The binder covered a surface of helix, strand and adjoining loops on the ligand-binding domain of an archaeal AsnC/Lrp transcription regulator. It was a nanobody, numbered here sequentially along its chain, as is the target.

Target sequence: MRRGLDVFVGVVSDEKAPTAEVAARIMQVKGVERVYELTGNFDIMVQASSDSASALNGVIENIRACEGVVSSTTYLVLEAHENR

Starting nanobody: QVQLQESGGGLVQAGSSLRLACAATGSISRFAFMGWYRQAPGKQRGMVAIIFLRGRIEYADSVKGRFTISRDNAKNTVYLQMNSLKPEDTATYYCHAWPPALETRPGDELDYWGQGTQVTVSS

Structure prediction before any mutation:
């Protein structure tokens, strides 16, 4: 069975919004699998997937539309390497 | 920014071949993937072929065995070789490119599309 596309989305959130509330909104987006609150240049890192390259925009647009998201940077996963 | 310029479309008879090219110009290279979509009047735009940065390729079932996508990284150009053309391949063909990781704001473009090139296949 063919796997879709995996992405990580770094999010900068509005400093006036509690980060946990922004993360909770992002968790509701279809395709989002995990959400991490981070130190550093991003406030939130989103692990998400889409069924296809054509569906990828929808997932990212829905993340960006969440109240409190100021900007986002999307990293497409080309290959995953896992320990066993 | 990026501009995608398609070329190679035209009117041909069924069974003929065409080669489309899409050159990406501007400040961005190393696209995560590039590809071709097509849209016939009254239909949804649909994926035809995608080539990823590391060379993975995906085709729509309707074109497998007839179409070949390739990429010239030095020229930042993607090609679509279309063999054994059928009237149902008639469509506007659009080049599509997904950029490397770039910061965007809500409302910014996530990806890039060409203006389209017409391919018409007569029976």
């Amino acid at each position: 069975m063919r796997r879709g596309l995996d992405v990580f989305v770094g999010v900068v959130s509005d400093e006036k919004a509690p980060t946990a509330e922004v993360a909770a909104r992002i968790m509701q987006v279809k395709g989002v699998e995990r959400v991490y609150e981070l130190t550093g240049n991003f406030d939130i890192m989103v692990q998400a997937s889409s069924d296809s390259a054509s569906a990828l925009n929808g997932v990212i647009e829905n993340i960006r539309a969440c109240e409190g998201v100021v900007s986002s940077t999307t990293y497409l996963v080309l290959e995953a390497h896992e320990n066993r | 920014q990026v501009q995608l310029q398609e070329s190679g479309g035209g009117l041909v008879q069924a069974g003929s071949s065409l080669r489309l090219a899409c050159a990406a110009t501007g400040s961005i290279s190393r696209f995560a993937f590039m590809g071709w979509y097509r849209q016939a009047p009254g239909k949804q735009r649909g994926m035809v072929a995608i080539i990823f940065l590391r060379g993975r390729i995906e085709y729509a079932d309707s074109v497998k065995g007839r179409f070949t996508i390739s990429r010239d990284n030095a020229k930042n150009t993607v090609y679509l070789q279309m063999n054994s053309l059928k009237p149902e391949d008639t469509a506007t063909y659009y080049c599509h490119a997904w950029p490397p990781a770039l910061e965007t704001r809500p409302g910014d473009e996530l990806d890039y599309w060409g203006q389209g090139t017409q391919v018409t296949v007569s029976s």

Every structure and outcome here was computed, with binding judged from modelled complexes rather than measured. Initially, the binder's CDR1 and CDR2 lay against the target's Leu5, Ala53, Leu76 and Leu78, while CDR3 spanned the helix bearing Asn57 and Arg64 and the strand bearing Ser71. Each candidate mutated the incumbent, the best binder so far, and was compared with it.

## Candidate 1

Carrying leucine 102 to glutamine and leucine 110 to isoleucine, the binder formed a stronger predicted interaction than the starting design. Both CDR3 positions kept their partners: Gln102 skimmed the target strand, and Ile110 rested on the target's Asn57, Ile60, Glu61 and Arg64. Binder Asp111 added packing against target Asn57. Isoleucine may fit this helix better, though neither mutation was isolated. Both were kept.

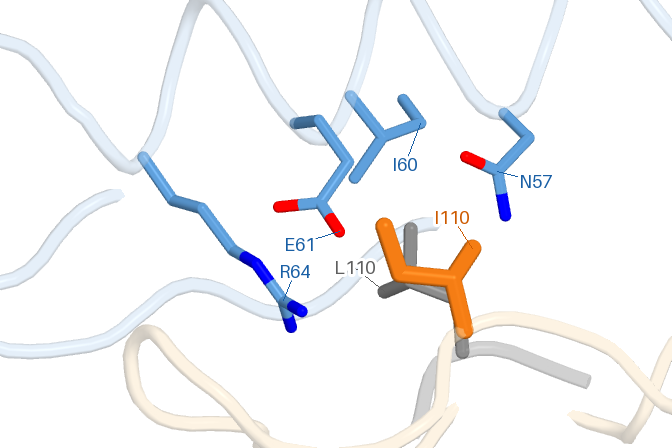
Leucine 110 to isoleucine beside Asn57, Ile60, Glu61 and Arg64, with the old side chain gray, the new orange and target residues blue. Each close-up shows one of several predicted models, with close polar atoms joined by dashes; the text follows the consensus of the predictions, so the two can differ.

## Candidate 2

Swapping phenylalanine 52 to glutamate and threonine 104 to glycine left a far weaker predicted binder. Glu52 lost the ring's contact with target Leu5, a poor partner for a charge. Gly104 kept its backbone pairing with target Ser72 but lacked threonine's side-chain hydrogen bonds there and to Arg64. Other CDR3 contacts with Arg64 also vanished.

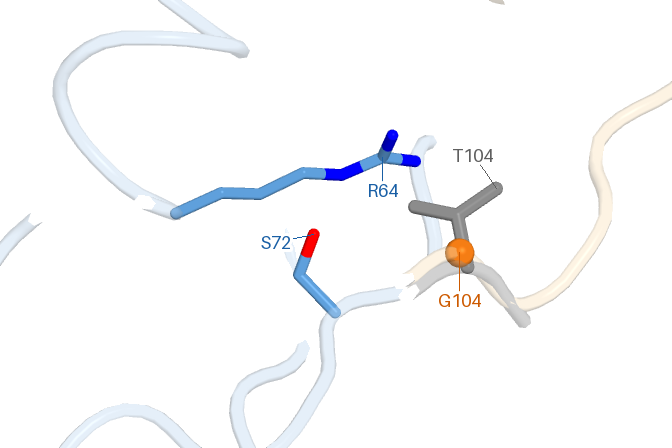
Threonine 104 to glycine beside target Arg64 and Ser72.

## Candidate 3

With glutamate 103 to aspartate and arginine 105 to glutamine, predicted affinity sank far below the incumbent's. The originals had hydrogen-bonded to the target's Ser71 and Arg64, respectively. The variant could not be placed reliably, so any loss of reach from the shorter side chains remained conjecture.

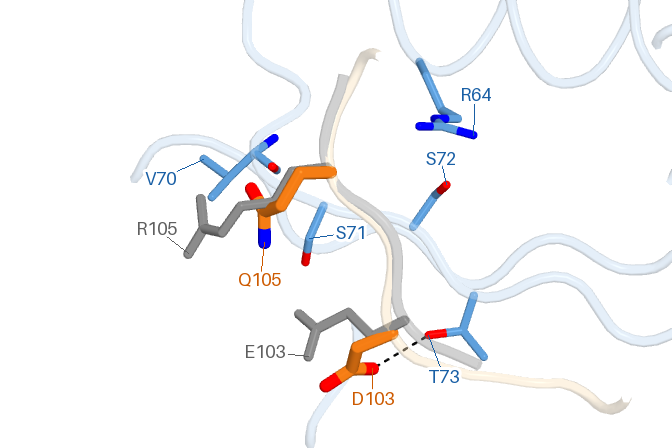
Glutamate 103 to aspartate and arginine 105 to glutamine near target Arg64 and Val70 through Thr73.

## Candidate 4

Bearing phenylalanine 33 to serine and arginine 105 to serine, the binder made a much weaker modelled interaction. Phe33 in CDR1 had covered the target's Leu5, Ala53 and Leu76; serine only grazed Leu76, probably leaving that nonpolar patch underfilled. Ser105 preserved the backbone hydrogen bond to target Arg64, although binder Thr104 lost its own bond to that residue.

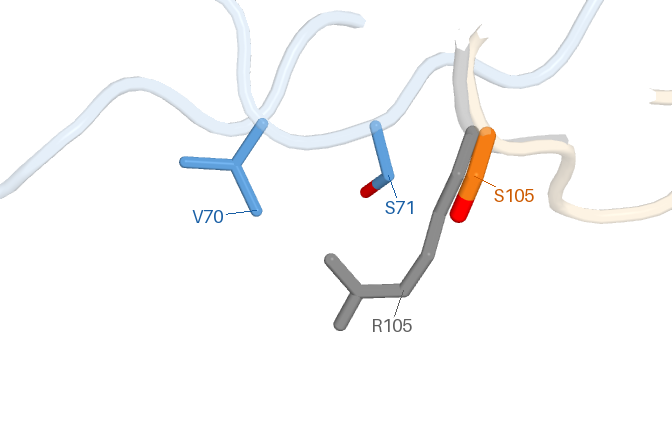
Arginine 105 to serine beside target Val70 and Ser71.

## Candidate 5

Changing arginine 54 to asparagine and proline 106 to arginine gave a stronger predicted binder. Asn54 still lay against target Leu78. Where proline had made only glancing contact, Arg106 packed against target Arg64 and hydrogen-bonded to the backbone of Arg64, Cys66 and Val69. Carbonyls exposed at a helix end suit arginine's donors, a plausible source of the gain. This pair joined the incumbent.

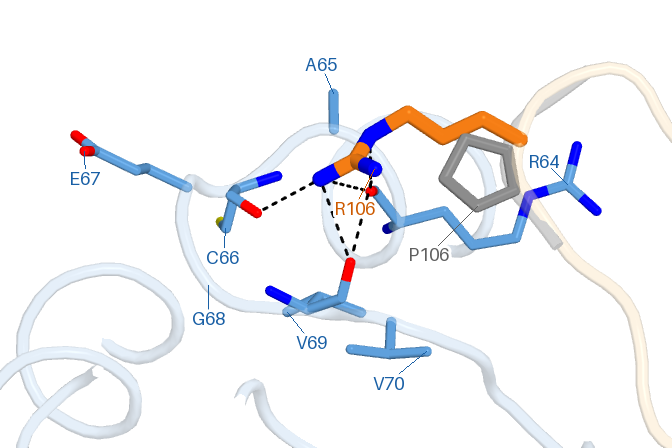
Proline 106 to arginine beside the target segment from Arg64 to Val70.

## Candidate 6

For glutamate 103 to tyrosine with arginine 105 to leucine, computed affinity fell far below the incumbent's. Both original residues had leaned on target Ser71, and Glu103 had hydrogen-bonded to it. More hydrophobic replacements may suit that polar spot poorly, but no dependable pose emerged to show it.

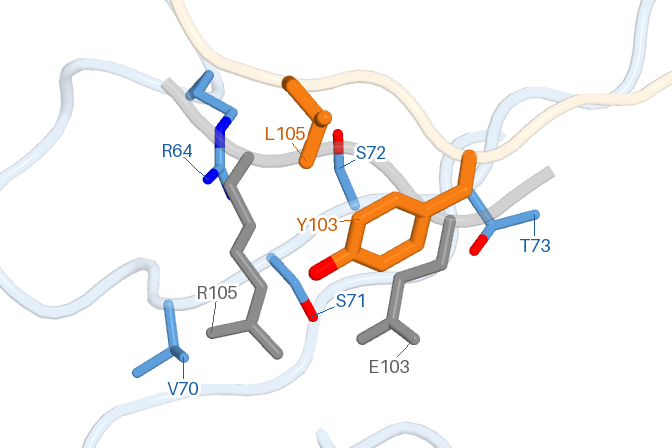
Glutamate 103 to tyrosine and arginine 105 to leucine near target Arg64 and Val70 through Thr73.

## Candidate 7

With leucine 53 to alanine and glycine 107 to phenylalanine, the predicted interaction was much weaker. Alanine scarcely reached target Leu78, which leucine had packed against. Phe107 found no steady partner, and neighbouring Arg106 lost its hold on target Arg64 and Cys66, suggesting that glycine had permitted a useful loop shape.

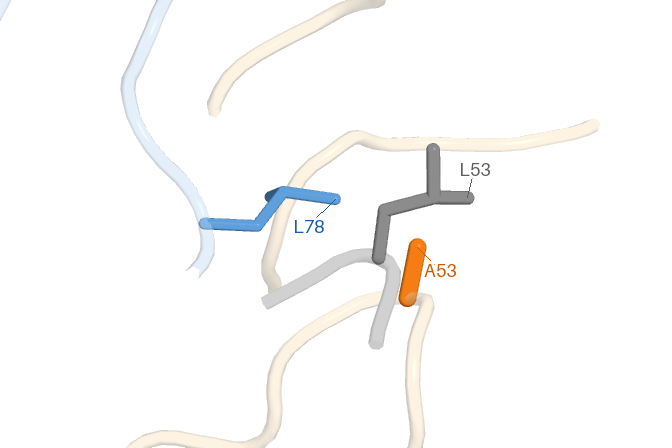
Leucine 53 to alanine beside target Leu78.

## Candidate 8

Swapping phenylalanine 33 to tyrosine and phenylalanine 52 to tyrosine made a weaker predicted binder. Tyr33 packed against target Ala53, and Tyr52 kept the target's Leu5 and Leu78, but both rings gave up Leu76. The added hydroxyls perhaps sat awkwardly among these leucines.

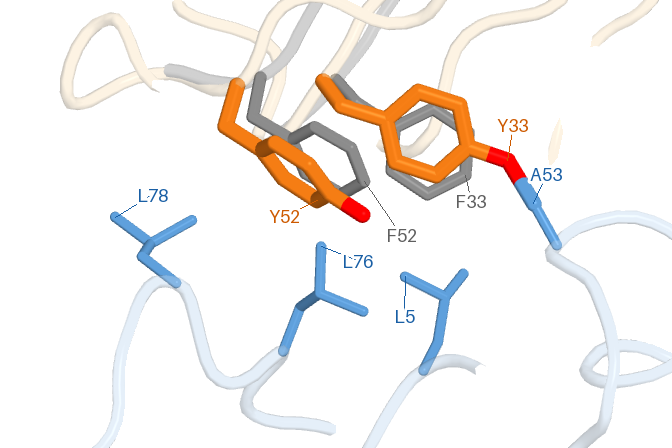
Phenylalanines 33 and 52 to tyrosine among target Leu5, Ala53, Leu76 and Leu78.

## Candidate 9

The variant with arginine 105 to lysine and aspartate 108 to asparagine dropped far below the incumbent in predicted affinity. Both positions lost their backbone hydrogen bonds to target Arg64, and Lys105 also left Ser71. Binder Arg106 released target Arg64 and Cys66, so these conservative mutations apparently disturbed the surrounding loop.

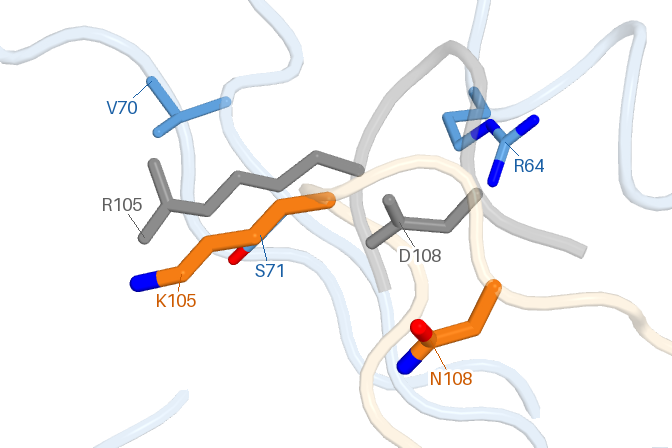
Arginine 105 to lysine and aspartate 108 to asparagine near target Arg64, Val70 and Ser71.

## Candidate 10

Carrying arginine 30 to serine and glutamine 102 to leucine, the binder interacted far more weakly in the prediction. Position 30 had no steady target contact before or after, and position 102 still just brushed the target's Ser72 through Thr74. The contacts did not explain the loss.

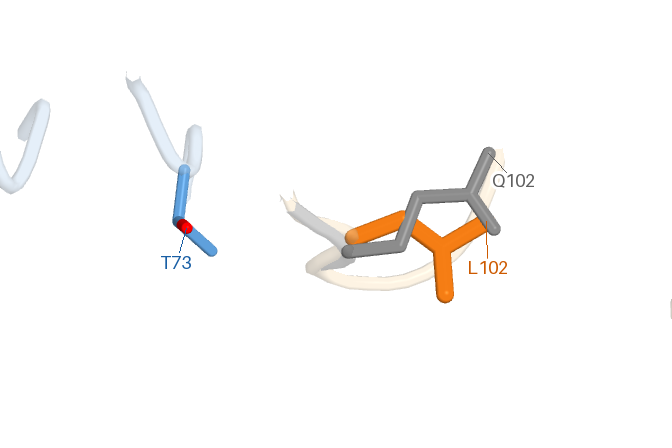
Glutamine 102 to leucine beside target Thr73.

## Candidate 11

Introducing arginine 56 to aspartate and proline 100 to alanine produced a stronger predicted binder. Arg56 in CDR2 had only grazed target Leu78; aspartate formed a salt bridge with target Arg3, despite the like charge of Glu79 nearby. Binder Ile50 and Phe52 gained the target's Met1 and Arg3, respectively, while Arg106 lost some contacts. Position 100 made no steady contact either way, so the charge reversal seemed the likelier cause. Both mutations were carried forward.

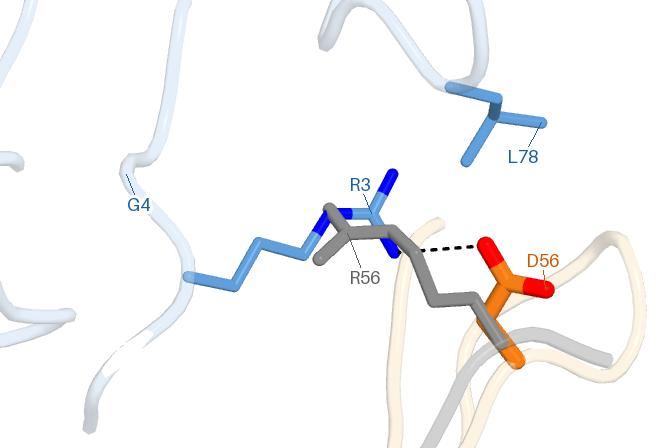
Arginine 56 to aspartate beside target Arg3, Gly4 and Leu78.

## Candidate 12

With isoleucine 50 to valine and asparagine 54 to tyrosine, expected affinity fell well short of the incumbent's. The two positions still touched the target's Met1 and Leu78, respectively, but the binder's Asp56 salt bridge disappeared and Phe52 left target Leu5. The bulky tyrosine may have shifted CDR2.

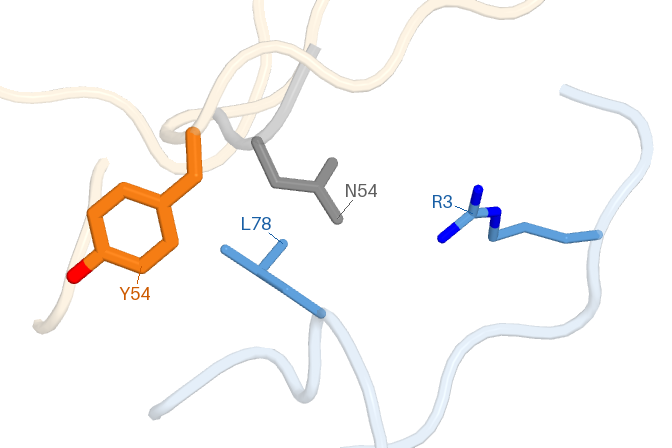
Asparagine 54 to tyrosine beside target Arg3 and Leu78.

## Candidate 13

Bearing asparagine 54 to leucine and arginine 106 to proline, the binder formed a far weaker computed interaction. Leu54 maintained contact with target Leu78, but binder Ile50 and Phe52 lost packing. Proline touched target Arg64 yet could not donate arginine's hydrogen bond to its backbone, consistent with a need for that donor.

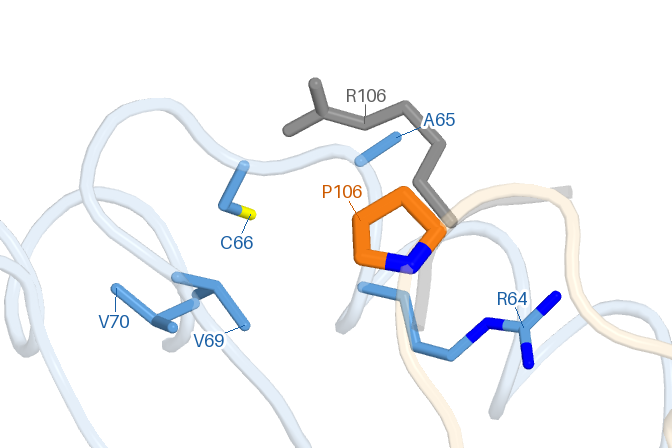
Arginine 106 to proline near target Arg64, Ala65, Cys66, Val69 and Val70.

## Candidate 14

Swapping isoleucine 50 to methionine and aspartate 111 to tyrosine left a much weaker predicted binder. Ile50 had packed against target Met1, and Asp111 had hydrogen-bonded to target Asn57. The new pose was too uncertain to show what became of either contact.

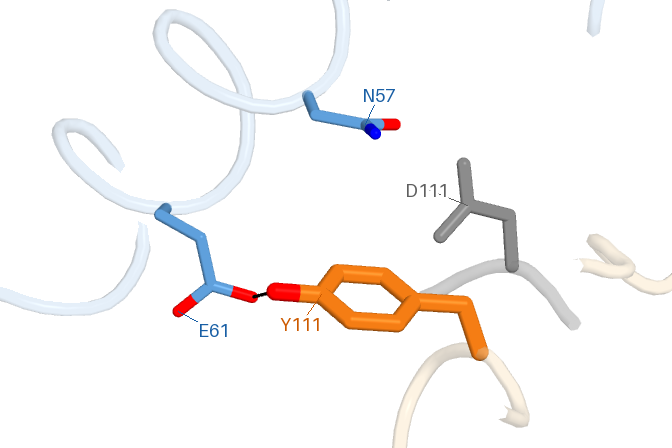
Aspartate 111 to tyrosine near target Asn57 and Glu61.

## Candidate 15

For glutamine 102 to histidine with aspartate 108 to serine, predicted affinity sank far below the incumbent's. Yet His102 gained a backbone pairing with target Thr74, and Ser108 added a hydrogen bond to target Arg64 while keeping the existing one. Losing negative charge near that arginine may have mattered, but the contacts alone did not account for the result.

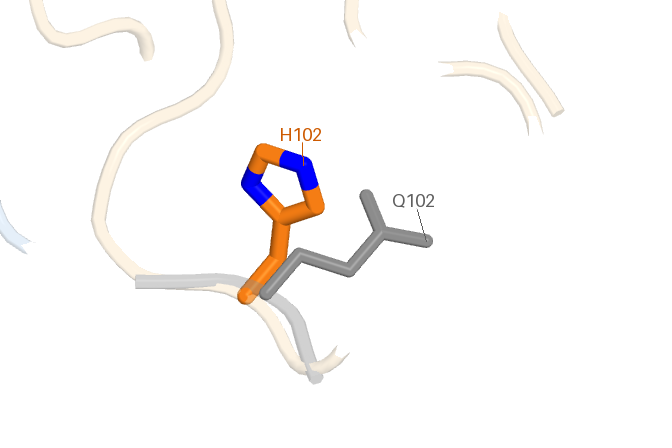
Glutamine 102 to histidine, with no target residue close enough to draw.

## Candidate 16

With phenylalanine 33 to asparagine and arginine 106 to lysine, the modelled interaction was far weaker. Asn33 abandoned the target's Leu5 and Ala53 and hardly touched Leu76. Lysine kept the charge but lost arginine's hydrogen bond to the target's Arg64 backbone and its packing against Ala65, hinting that the guanidinium's shape mattered.

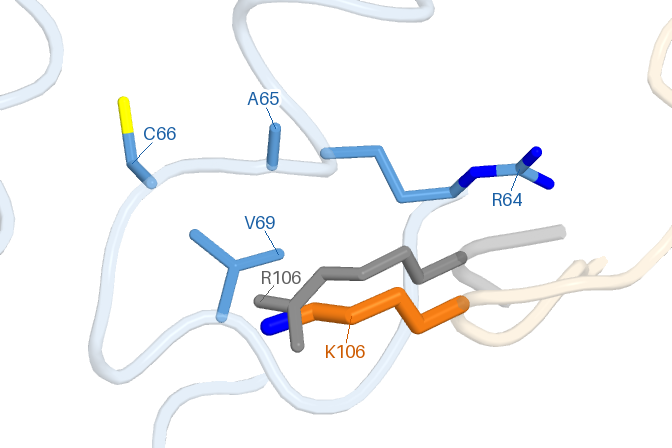
Arginine 106 to lysine near target Arg64, Ala65, Cys66 and Val69.

## Candidate 17

Changing glutamine 102 to leucine and arginine 105 to tyrosine gave a weaker predicted binder. Leu102 remained peripheral, while Tyr105 retained arginine's contacts with the target and added packing against Val70. Nothing in those contacts explained the decline, though this leucine had also featured in the unsuccessful tenth candidate.

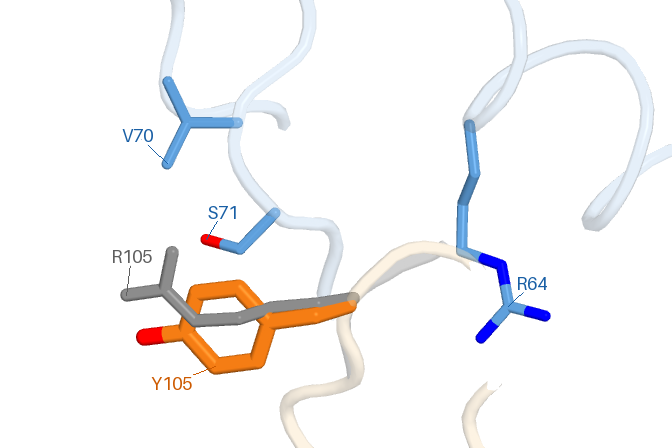
Arginine 105 to tyrosine near target Arg64, Val70 and Ser71.

## Candidate 18

With phenylalanine 33 to leucine and arginine 105 to tryptophan, computed affinity dropped far below the incumbent's. Leucine offered a smaller surface to the target's Leu5, Ala53 and Leu76, and tryptophan brought bulk near Ser71, but without a trustworthy pose neither could be blamed.

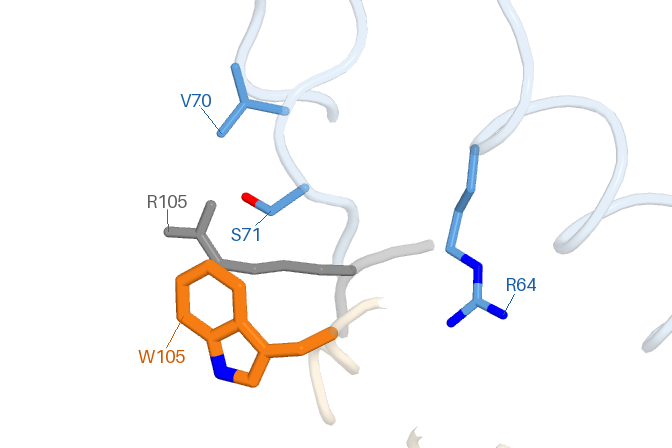
Arginine 105 to tryptophan, laid onto the incumbent's pose near target Arg64, Val70 and Ser71.

## What the predictions favored

Candidate 11 was the best overall, with a confidently modelled interface and much stronger predicted binding than the start. It carried Asn54, Asp56, Ala100, Gln102, Arg106 and Ile110.

Final nanobody: QVQLQESGGGLVQAGSSLRLACAATGSISRFAFMGWYRQAPGKQRGMVAIIFLNGDIEYADSVKGRFTISRDNAKNTVYLQMNSLKPEDTATYYCHAWPAAQETRRGDEIDYWGQGTQVTVSS

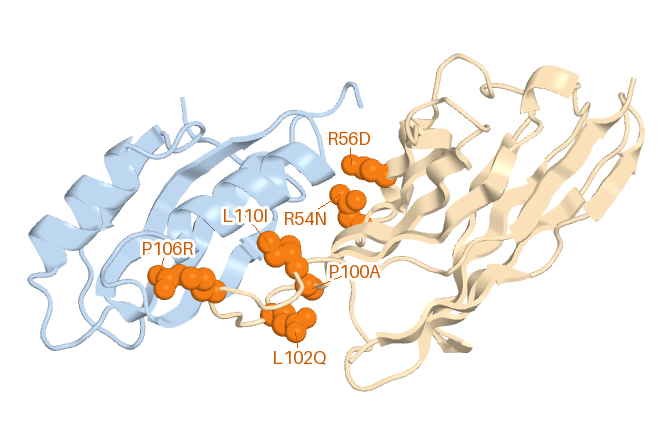
The final complex, with the target pale blue, the binder pale orange and side chains differing from the start as orange spheres.

Because mutations came in pairs, each positional preference remained an inference. Over the target's Leu5, Leu76 and Leu78, the predictions favored nonpolar cover from binder Phe33, Phe52 and Leu53. The target's basic amino terminus suited acidic partners: binder Asp56 and Glu58 engaged Arg3, and Asp61 paired with Arg2.

Along the target helix, the favored binder packed with Trp98 and Ile110, hydrogen-bonded to Asn57 through Trp98 and Asp111, and offered Arg106 to the backbone at the helix end. Its Glu103, Thr104, Arg105 and Asp108 formed a polar network with the target's Arg64, Ser71 and Ser72, probably helped by a flexible Gly107. The predictions argued against shrinking or adding polarity to the two phenylalanines, placing large hydrophobic residues at position 54, and altering the CDR3 network, even conservatively.